The target was the regulatory protein RecX from Vibrionaceae.

Target sequence: MGLLARRDHSELELRQKLAQKQYPSEDIDTAIEHCFYHGWIDDKRFAESMLRQGVLKGHGWQRICFDAKRKGISTPLLETAQENQQHDWYALAKELAVRRFGDYDGVLPEADFKQRSKWMRYLQSRGFNFDQINYALSSSD

Starting nanobody, numbered sequentially along the chain: QVQLVESGGGLVQAGGSLRLSCAASGFTFDILAMAWYRQAPGKEREWVAAIIRVENSIKYADSVKGRFTISRDNAKNTVYLQMNSLKPEDTAVYYCYVASVREYWGQGTQVTVSA

Here is the predicted structure of the unmutated complex.
Amino acid sequence: MGLLARRDHSELELRQKLAQKQYPSEDIDTAIEHCFYHGWIDDKRFAESMLRQGVLKGHGWQRICFDAKRKGISTPLLETAQENQQHDWYALAKELAVRRFGDYDGVLPEADFKQRSKWMRYLQSRGFNFDQINYALSSSD
Amino acid sequence: QVQLVESGGGLVQAGGSLRLSCAASGFTFDILAMAWYRQAPGKEREWVAAIIRVENSIKYADSVKGRFTISRDNAKNTVYLQMNSLKPEDTAVYYCYVASVREYWGQGTQVTVSA
Repeated sequence: MGLLARRDHSELELRQKLAQKQYPSEDIDTAIEHCFYHGWIDDKRFAESMLRQGVLKGHGWQRICFDAKRKGISTPLLETAQENQQHDWYALAKELAVRRFGDYDGVLPEADFKQRSKWMRYLQSRGFNFDQINYALSSSD
Repeated sequence: QVQLVESGGGLVQAGGSLRLSCAASGFTFDILAMAWYRQAPGKEREWVAAIIRVENSIKYADSVKGRFTISRDNAKNTVYLQMNSLKPEDTAVYYCYVASVREYWGQGTQVTVSA
């Protein structure tokens, strides 16, 4: 019960926390059934929260999916959350690039390459895919 | 797990040609760019040429334009540097560079151009 007082949990997250406290599997199953009966865990609501928080952190889809799988949230469930929330990953990547890097006006090929490499690697580490990075770093129209 | 395998260095007379290769393997994330750098004795490492895959562009240092050609084999994840009209001042250790989440560097291959 104390584990639920702080925030939403996925079923998998709660199972893992109870296993870390060394509860028997049978008792874990009973506790999970009890939480579902009372509406104390909801994987759909948790997926909605993970998607919102990931976007606020400047994360792209790939990273949000990776983090969610570690908490037992399937990619299809996140896809449903995305259908409801309608995030534009291309716009988000571009907004992040502009905010983080500003408008770069380098004229030297080597300085431009080094700075572009740094920007590309940063956006990739944030979970944006190749096409989104290309869009984010292309010239604005 | 990530490996960069360089080849093609050696000794050549001025005016000659060499082709460097760097095969990249073991990458989990997309390769964003590939490049060649070089370092002559007593000098800082300098950029030579790059393929920026994300922007689909190729760029060269002024000192090698018209003489060197960078290319990539998409199927083999291999970058090449075709070096023509070599000069003694091109003598250096040439390094492969790959950008993918992190920066990766090859061990280097010696190119020596005799007068």

All structures and binding outcomes described here were computed, not measured.

## Variant 1

Together, D30F and L32P were predicted to weaken binding severely. In the binder's CDR1 loop, Asp30 had made a backbone hydrogen bond to the target's Gln124, while Leu32 lay against Met120, Arg121 and Gln124. The variant could not be placed reliably on RecX, so its new contacts were unknown, and neither swap could be singled out.

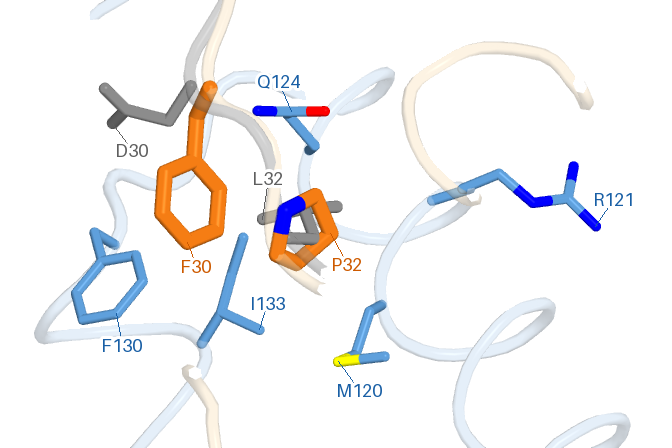
D30F and L32P overlaid on the earlier pose, with old side chains gray, new ones orange, and target residues including Met120, Arg121 and Gln124 blue. Dashes in these pictures mark polar contacts in a single prediction; the text goes by what most predictions agree on, which may be fewer bonds.

## Variant 2

With E55F and Y97W, predicted affinity was much lower. Glu55 in CDR2 had only grazed the target, but Tyr97 in CDR3 had rested on the target's Phe113 and hydrogen-bonded to Ser117. Tryptophan is larger and lacks tyrosine's hydroxyl, a possible cause, though no dependable pose emerged.

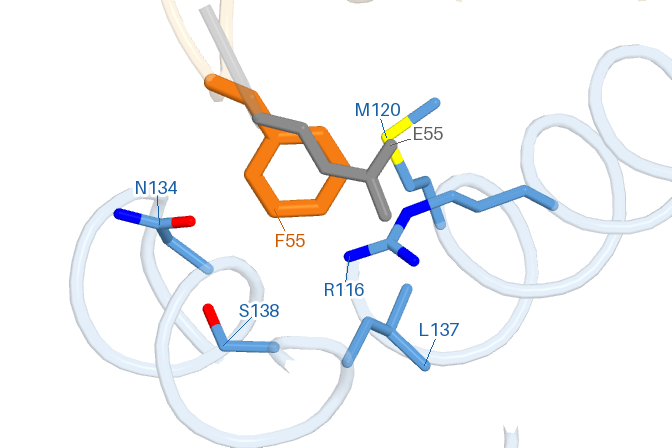
E55F beside the target's Arg116, Asn134 and Leu137.

## Variant 3

S100I was predicted to be very harmful. Ser100 in CDR3 had scarcely reached the target's Arg121 and Gln124, so its contacts did not explain why the complex became uncertain. A branched side chain may have altered the loop's shape.

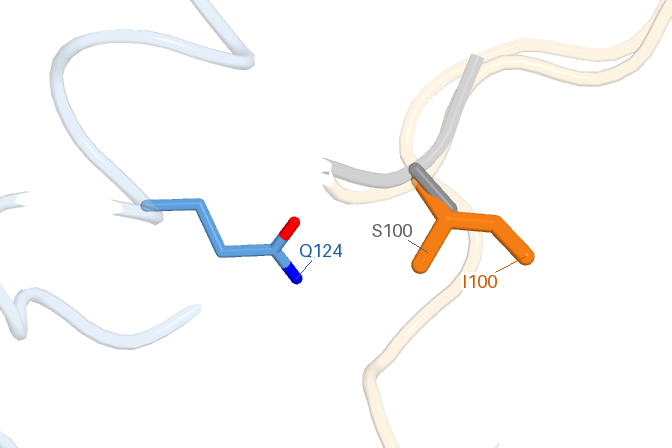
S100I near the target's Gln124.

## Variant 4

Combining V54T, A99L and R102K gave far lower predicted affinity. The binder's Val54 had leaned on the target's Met120 and Ala99 on Arg121, which Arg102 only brushed. Added polarity at 54 or bulk at 99 could have been responsible, but there was no trustworthy pose to inspect.

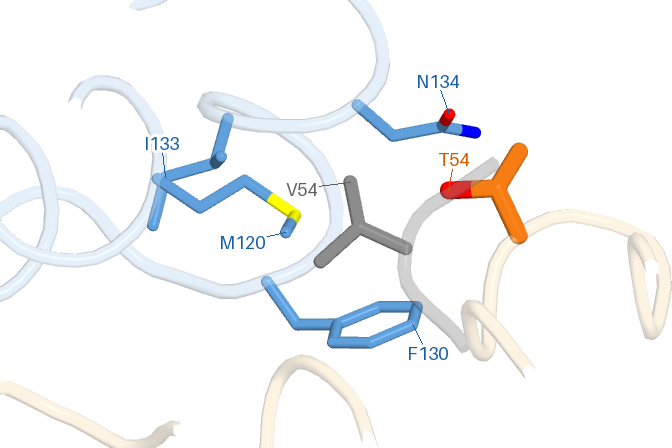
V54T overlaid on the earlier pose, near the target's Met120 and Phe130.

## Variant 5

A33V with I52L was predicted to weaken binding greatly. Ala33 in CDR1 and Ile52 in CDR2 had both touched the target's Phe113, and Ile52 also met Met120. Both swaps kept nonpolar side chains, yet the pose became unreliable, suggesting that shape mattered here too.

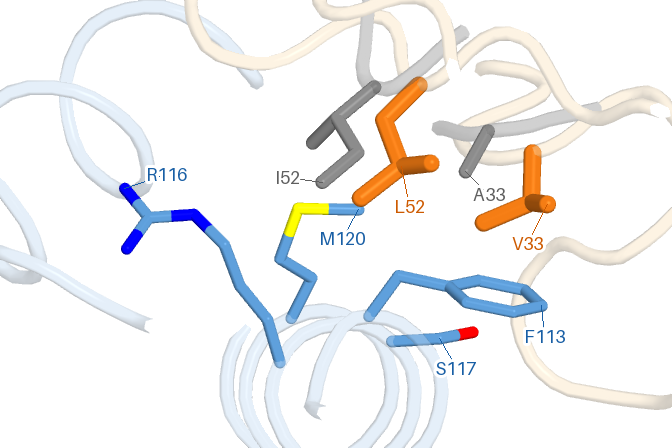
A33V and I52L around the target's Phe113 and Met120.

## Variant 6

L32P on its own was predicted to be highly harmful. Proline cannot match leucine's reach toward the target's Met120, Arg121 and Gln124, and it constrains the backbone. Either effect might explain the lack of a credible complex. This swap could have accounted for variant 1, leaving the effect of D30F unknown.

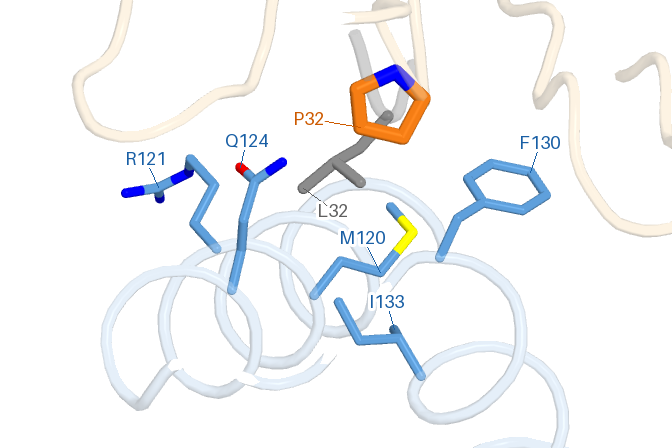
L32P overlaid on the earlier pose, facing the target's Met120, Arg121 and Gln124.

## Variant 7

Predicted affinity was far lower with V101I. Val101 in CDR3 had fitted against the target's Gln124 and formed a backbone hydrogen bond with it. Isoleucine adds just one carbon, but the pose became uncertain, hinting at little spare room.

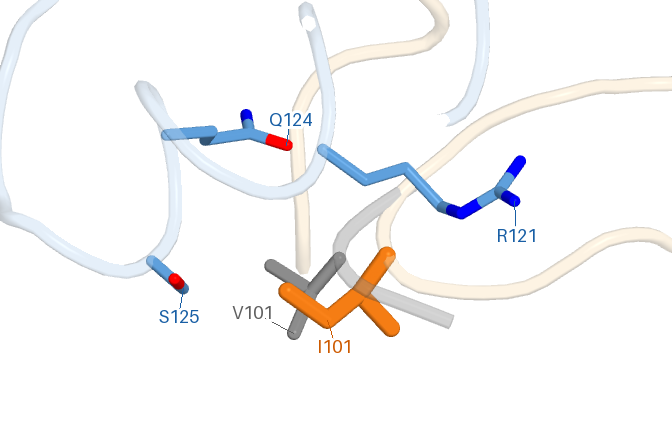
V101I beside the target's Arg121, Gln124 and Ser125.

## Variant 8

F29G, V54N and V101I together were predicted to weaken binding sharply, with no reliable pose. The binder's Phe29 and Val101 had contacted the target's Gln124, and Val54 had contacted Met120. Glycine removed a ring and asparagine added polarity, but V101I alone had already fared very poorly.

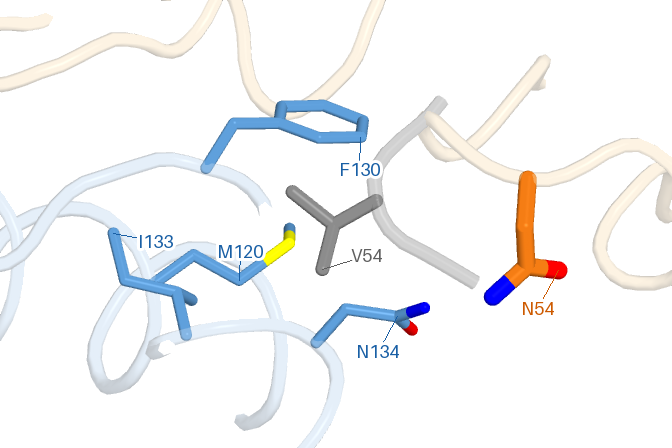
V54N overlaid on the earlier pose, near the target's Met120 and Asn134.

## Variant 9

Pairing S100D with V101I was predicted to be very harmful. An aspartate near the target's Arg121 might have offered charge attraction, but it did not make up for isoleucine at the binder's Gln124 contact. The complex remained uncertain, as did aspartate's own effect.

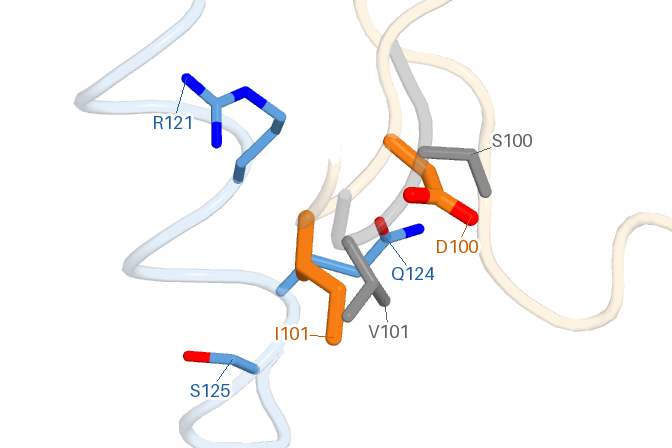
S100D and V101I overlaid on the earlier pose, by the target's Arg121 and Gln124.

## Variant 10

L32V, I52Y and S100A left predicted affinity much lower. Valine shortened one binder side chain touching the target's Met120, while tyrosine enlarged another that lay against both Met120 and Phe113. Position 100 had been peripheral. No dependable pose resulted, and the three effects could not be separated.

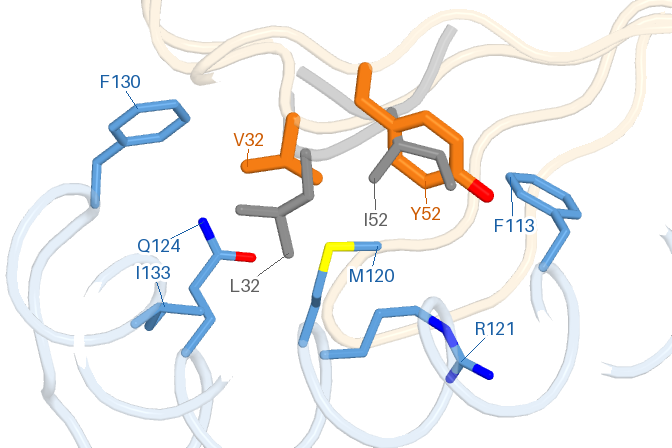
L32V and I52Y overlaid on the earlier pose, around the target's Phe113, Met120 and Gln124.

## Variant 11

A35W was predicted to weaken binding drastically. The binder's Ala35 had been close enough to touch the target's Phe113 with only a methyl group. Tryptophan probably filled space that this ring needed, which would explain the loss of a credible pose.

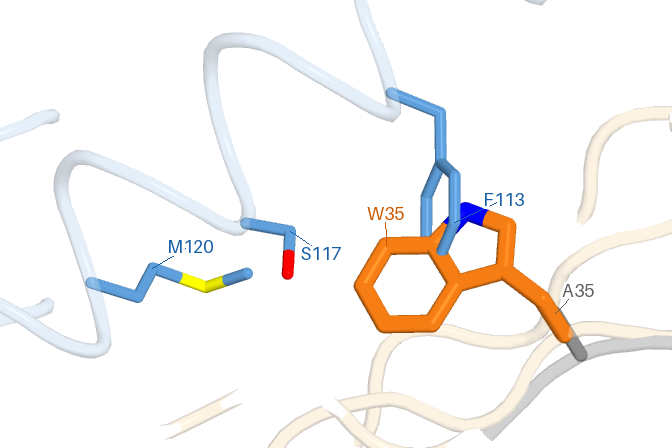
A35W next to the target's Phe113, Ser117 and Met120.

## Variant 12

The combination of D30S, L32E and E103D was predicted to be severely harmful, and its placement was uncertain. Asp30 had bonded through the backbone to the target's Gln124. L32E put charge against the target's Met120, and E103D shortened the side chain that had formed a salt bridge with Arg121. Any of the swaps could have contributed.

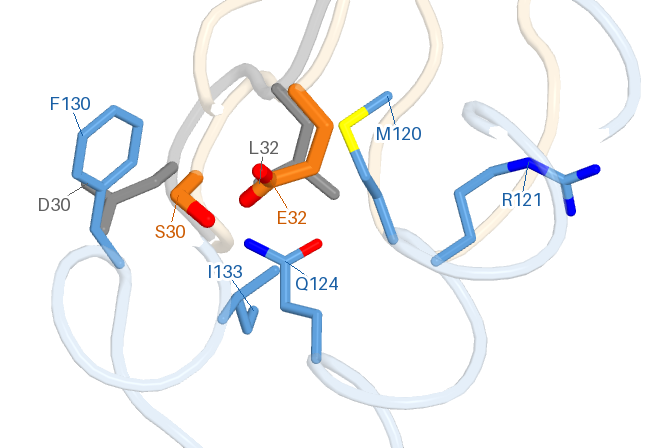
D30S and L32E overlaid on the earlier pose, near the target's Met120, Arg121 and Gln124.

## Variant 13

V54Y gave much lower predicted affinity and no trustworthy pose. Valine had supplied a compact nonpolar contact with the target's Met120, and tyrosine was perhaps too large for that spot. The starting nanobody remained the best design so far.

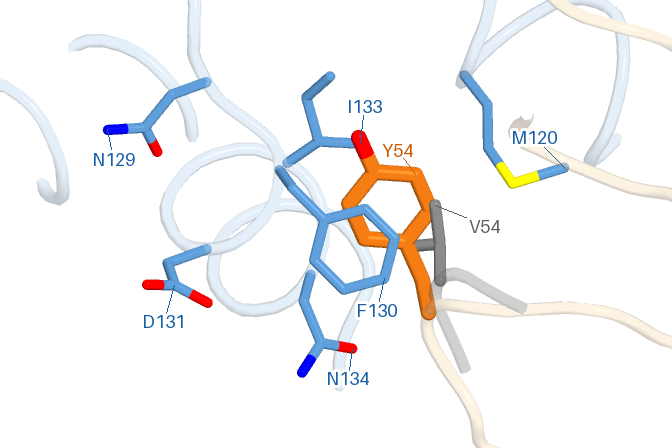
V54Y among the target's Met120, Phe130, Ile133 and Asn134.

## Variant 14

D30E, R53I and V101A together were predicted to strengthen binding. The binder's Glu30 kept the backbone hydrogen bond to the target's Gln124 and also reached Phe130, as Leu32 now did. Ile53 replaced a charged side chain against that same ring with a nonpolar one. Ala101 kept its backbone bond to Gln124 but no longer packed against it, and the binder's Lys59 lost its salt bridge to the target's Asp112.

Better coverage of Phe130 may have outweighed these losses, though no swap was tested alone. All three were carried forward.

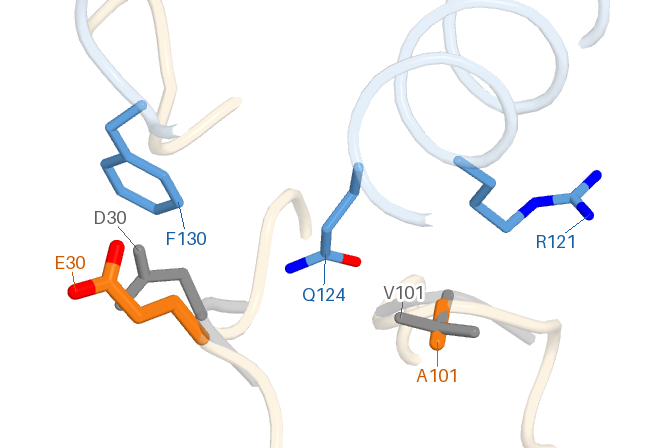
D30E and V101A with the target's Arg121, Gln124 and Phe130.

## Variant 15

With S100Y, predicted affinity was lower than for the best design so far. Like serine, tyrosine only skimmed the target's Arg121 and Gln124, so the contacts did not explain the decline. Ser100 stayed.

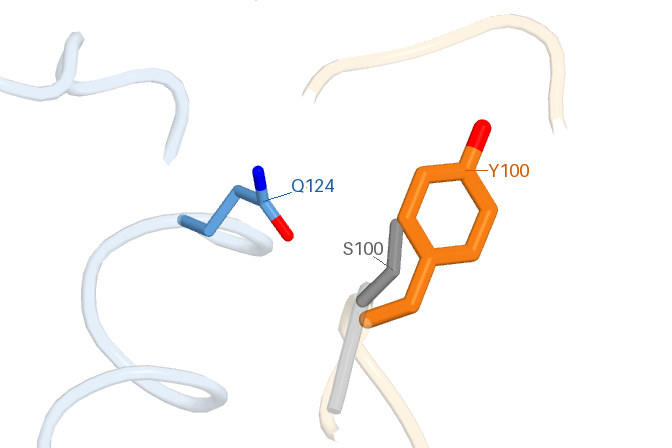
S100Y near the target's Gln124.

## Variant 16

I31L with A101V was predicted to be helpful. Restoring the binder's Val101 recovered its side-chain contact with the target's Gln124 and preserved the backbone bond. Leu31, like Ile31, only grazed the target's Phe130. Valine was thus the likelier contributor, although it was not isolated, and both swaps entered the best design so far.

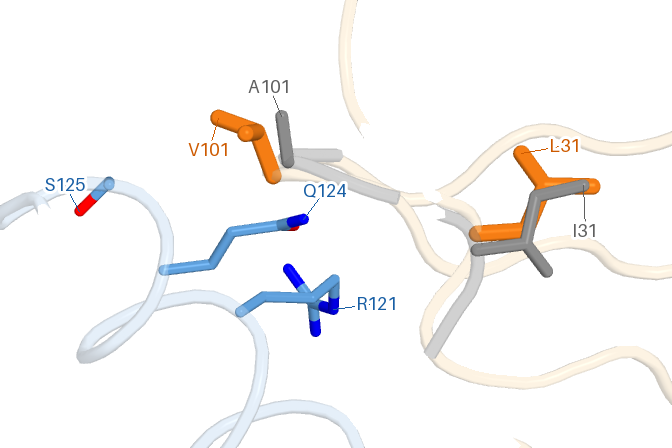
I31L and A101V with the target's Arg121, Gln124 and Ser125.

## Variant 17

Predicted affinity was higher with I53L. Leucine lay against the target's Phe130 as isoleucine had, while the binder's Val54 gained contact with Asn134 and Leu32 lost its contact with Phe130. Moving the side chain's branch point may have let CDR2 settle more closely. The swap was kept.

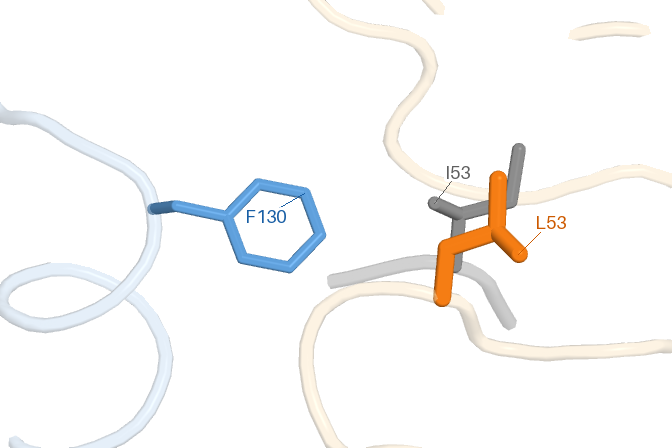
I53L against the target's Phe130.

## What the predictions favor

Variant 17 was the best design overall, with a confidently modelled interface and far higher predicted affinity than the start. Its net changes were D30E, I31L and R53L.

Final sequence: QVQLVESGGGLVQAGGSLRLSCAASGFTFELLAMAWYRQAPGKEREWVAAIILVENSIKYADSVKGRFTISRDNAKNTVYLQMNSLKPEDTAVYYCYVASVREYWGQGTQVTVSA

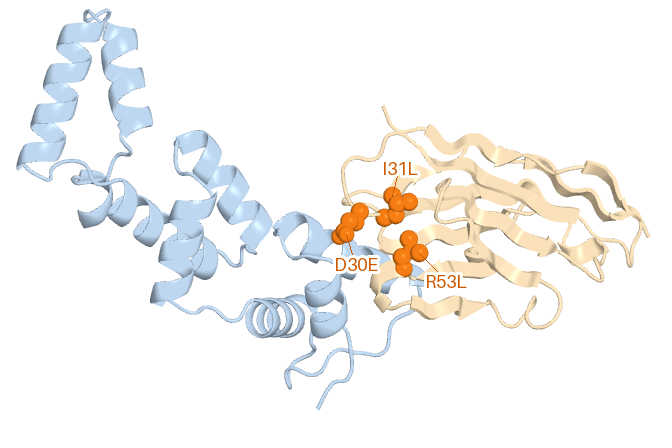
The final complex, with the target pale blue, the binder pale orange and the changed side chains as orange spheres.

The predictions favor a close-fitting pocket for the target's Phe113, built from the binder's small Ala33, Ala35 and Ala50, aromatic Tyr37, Trp47 and Tyr97, and aliphatic Ile52. The target's Met120 suits the nonpolar Leu32, Ile52 and Val54. Around the target's Phe130, they favor leucine at 53, the longer side chain of Glu30, and a compact Val54, which also reached Ile133 and Asn134.

Polar contacts completed the modelled interface. The target's Gln124 made backbone hydrogen bonds with binder positions 30 and 101, with valine the apparent best fit at 101. The binder's Tyr97 hydrogen-bonded to Ser117, while Glu55 and Glu103 formed salt bridges with Arg116 and Arg121, respectively.

The predictions argue against proline at 32, tryptophan at 35, tyrosine at 54, isoleucine at 101, and either isoleucine or tyrosine at 100. Other swaps fared poorly only in combination, so their individual effects remain open. Overall, the predictions favor preserving the fit around Phe113 and Met120 while refining nonpolar contact near Phe130.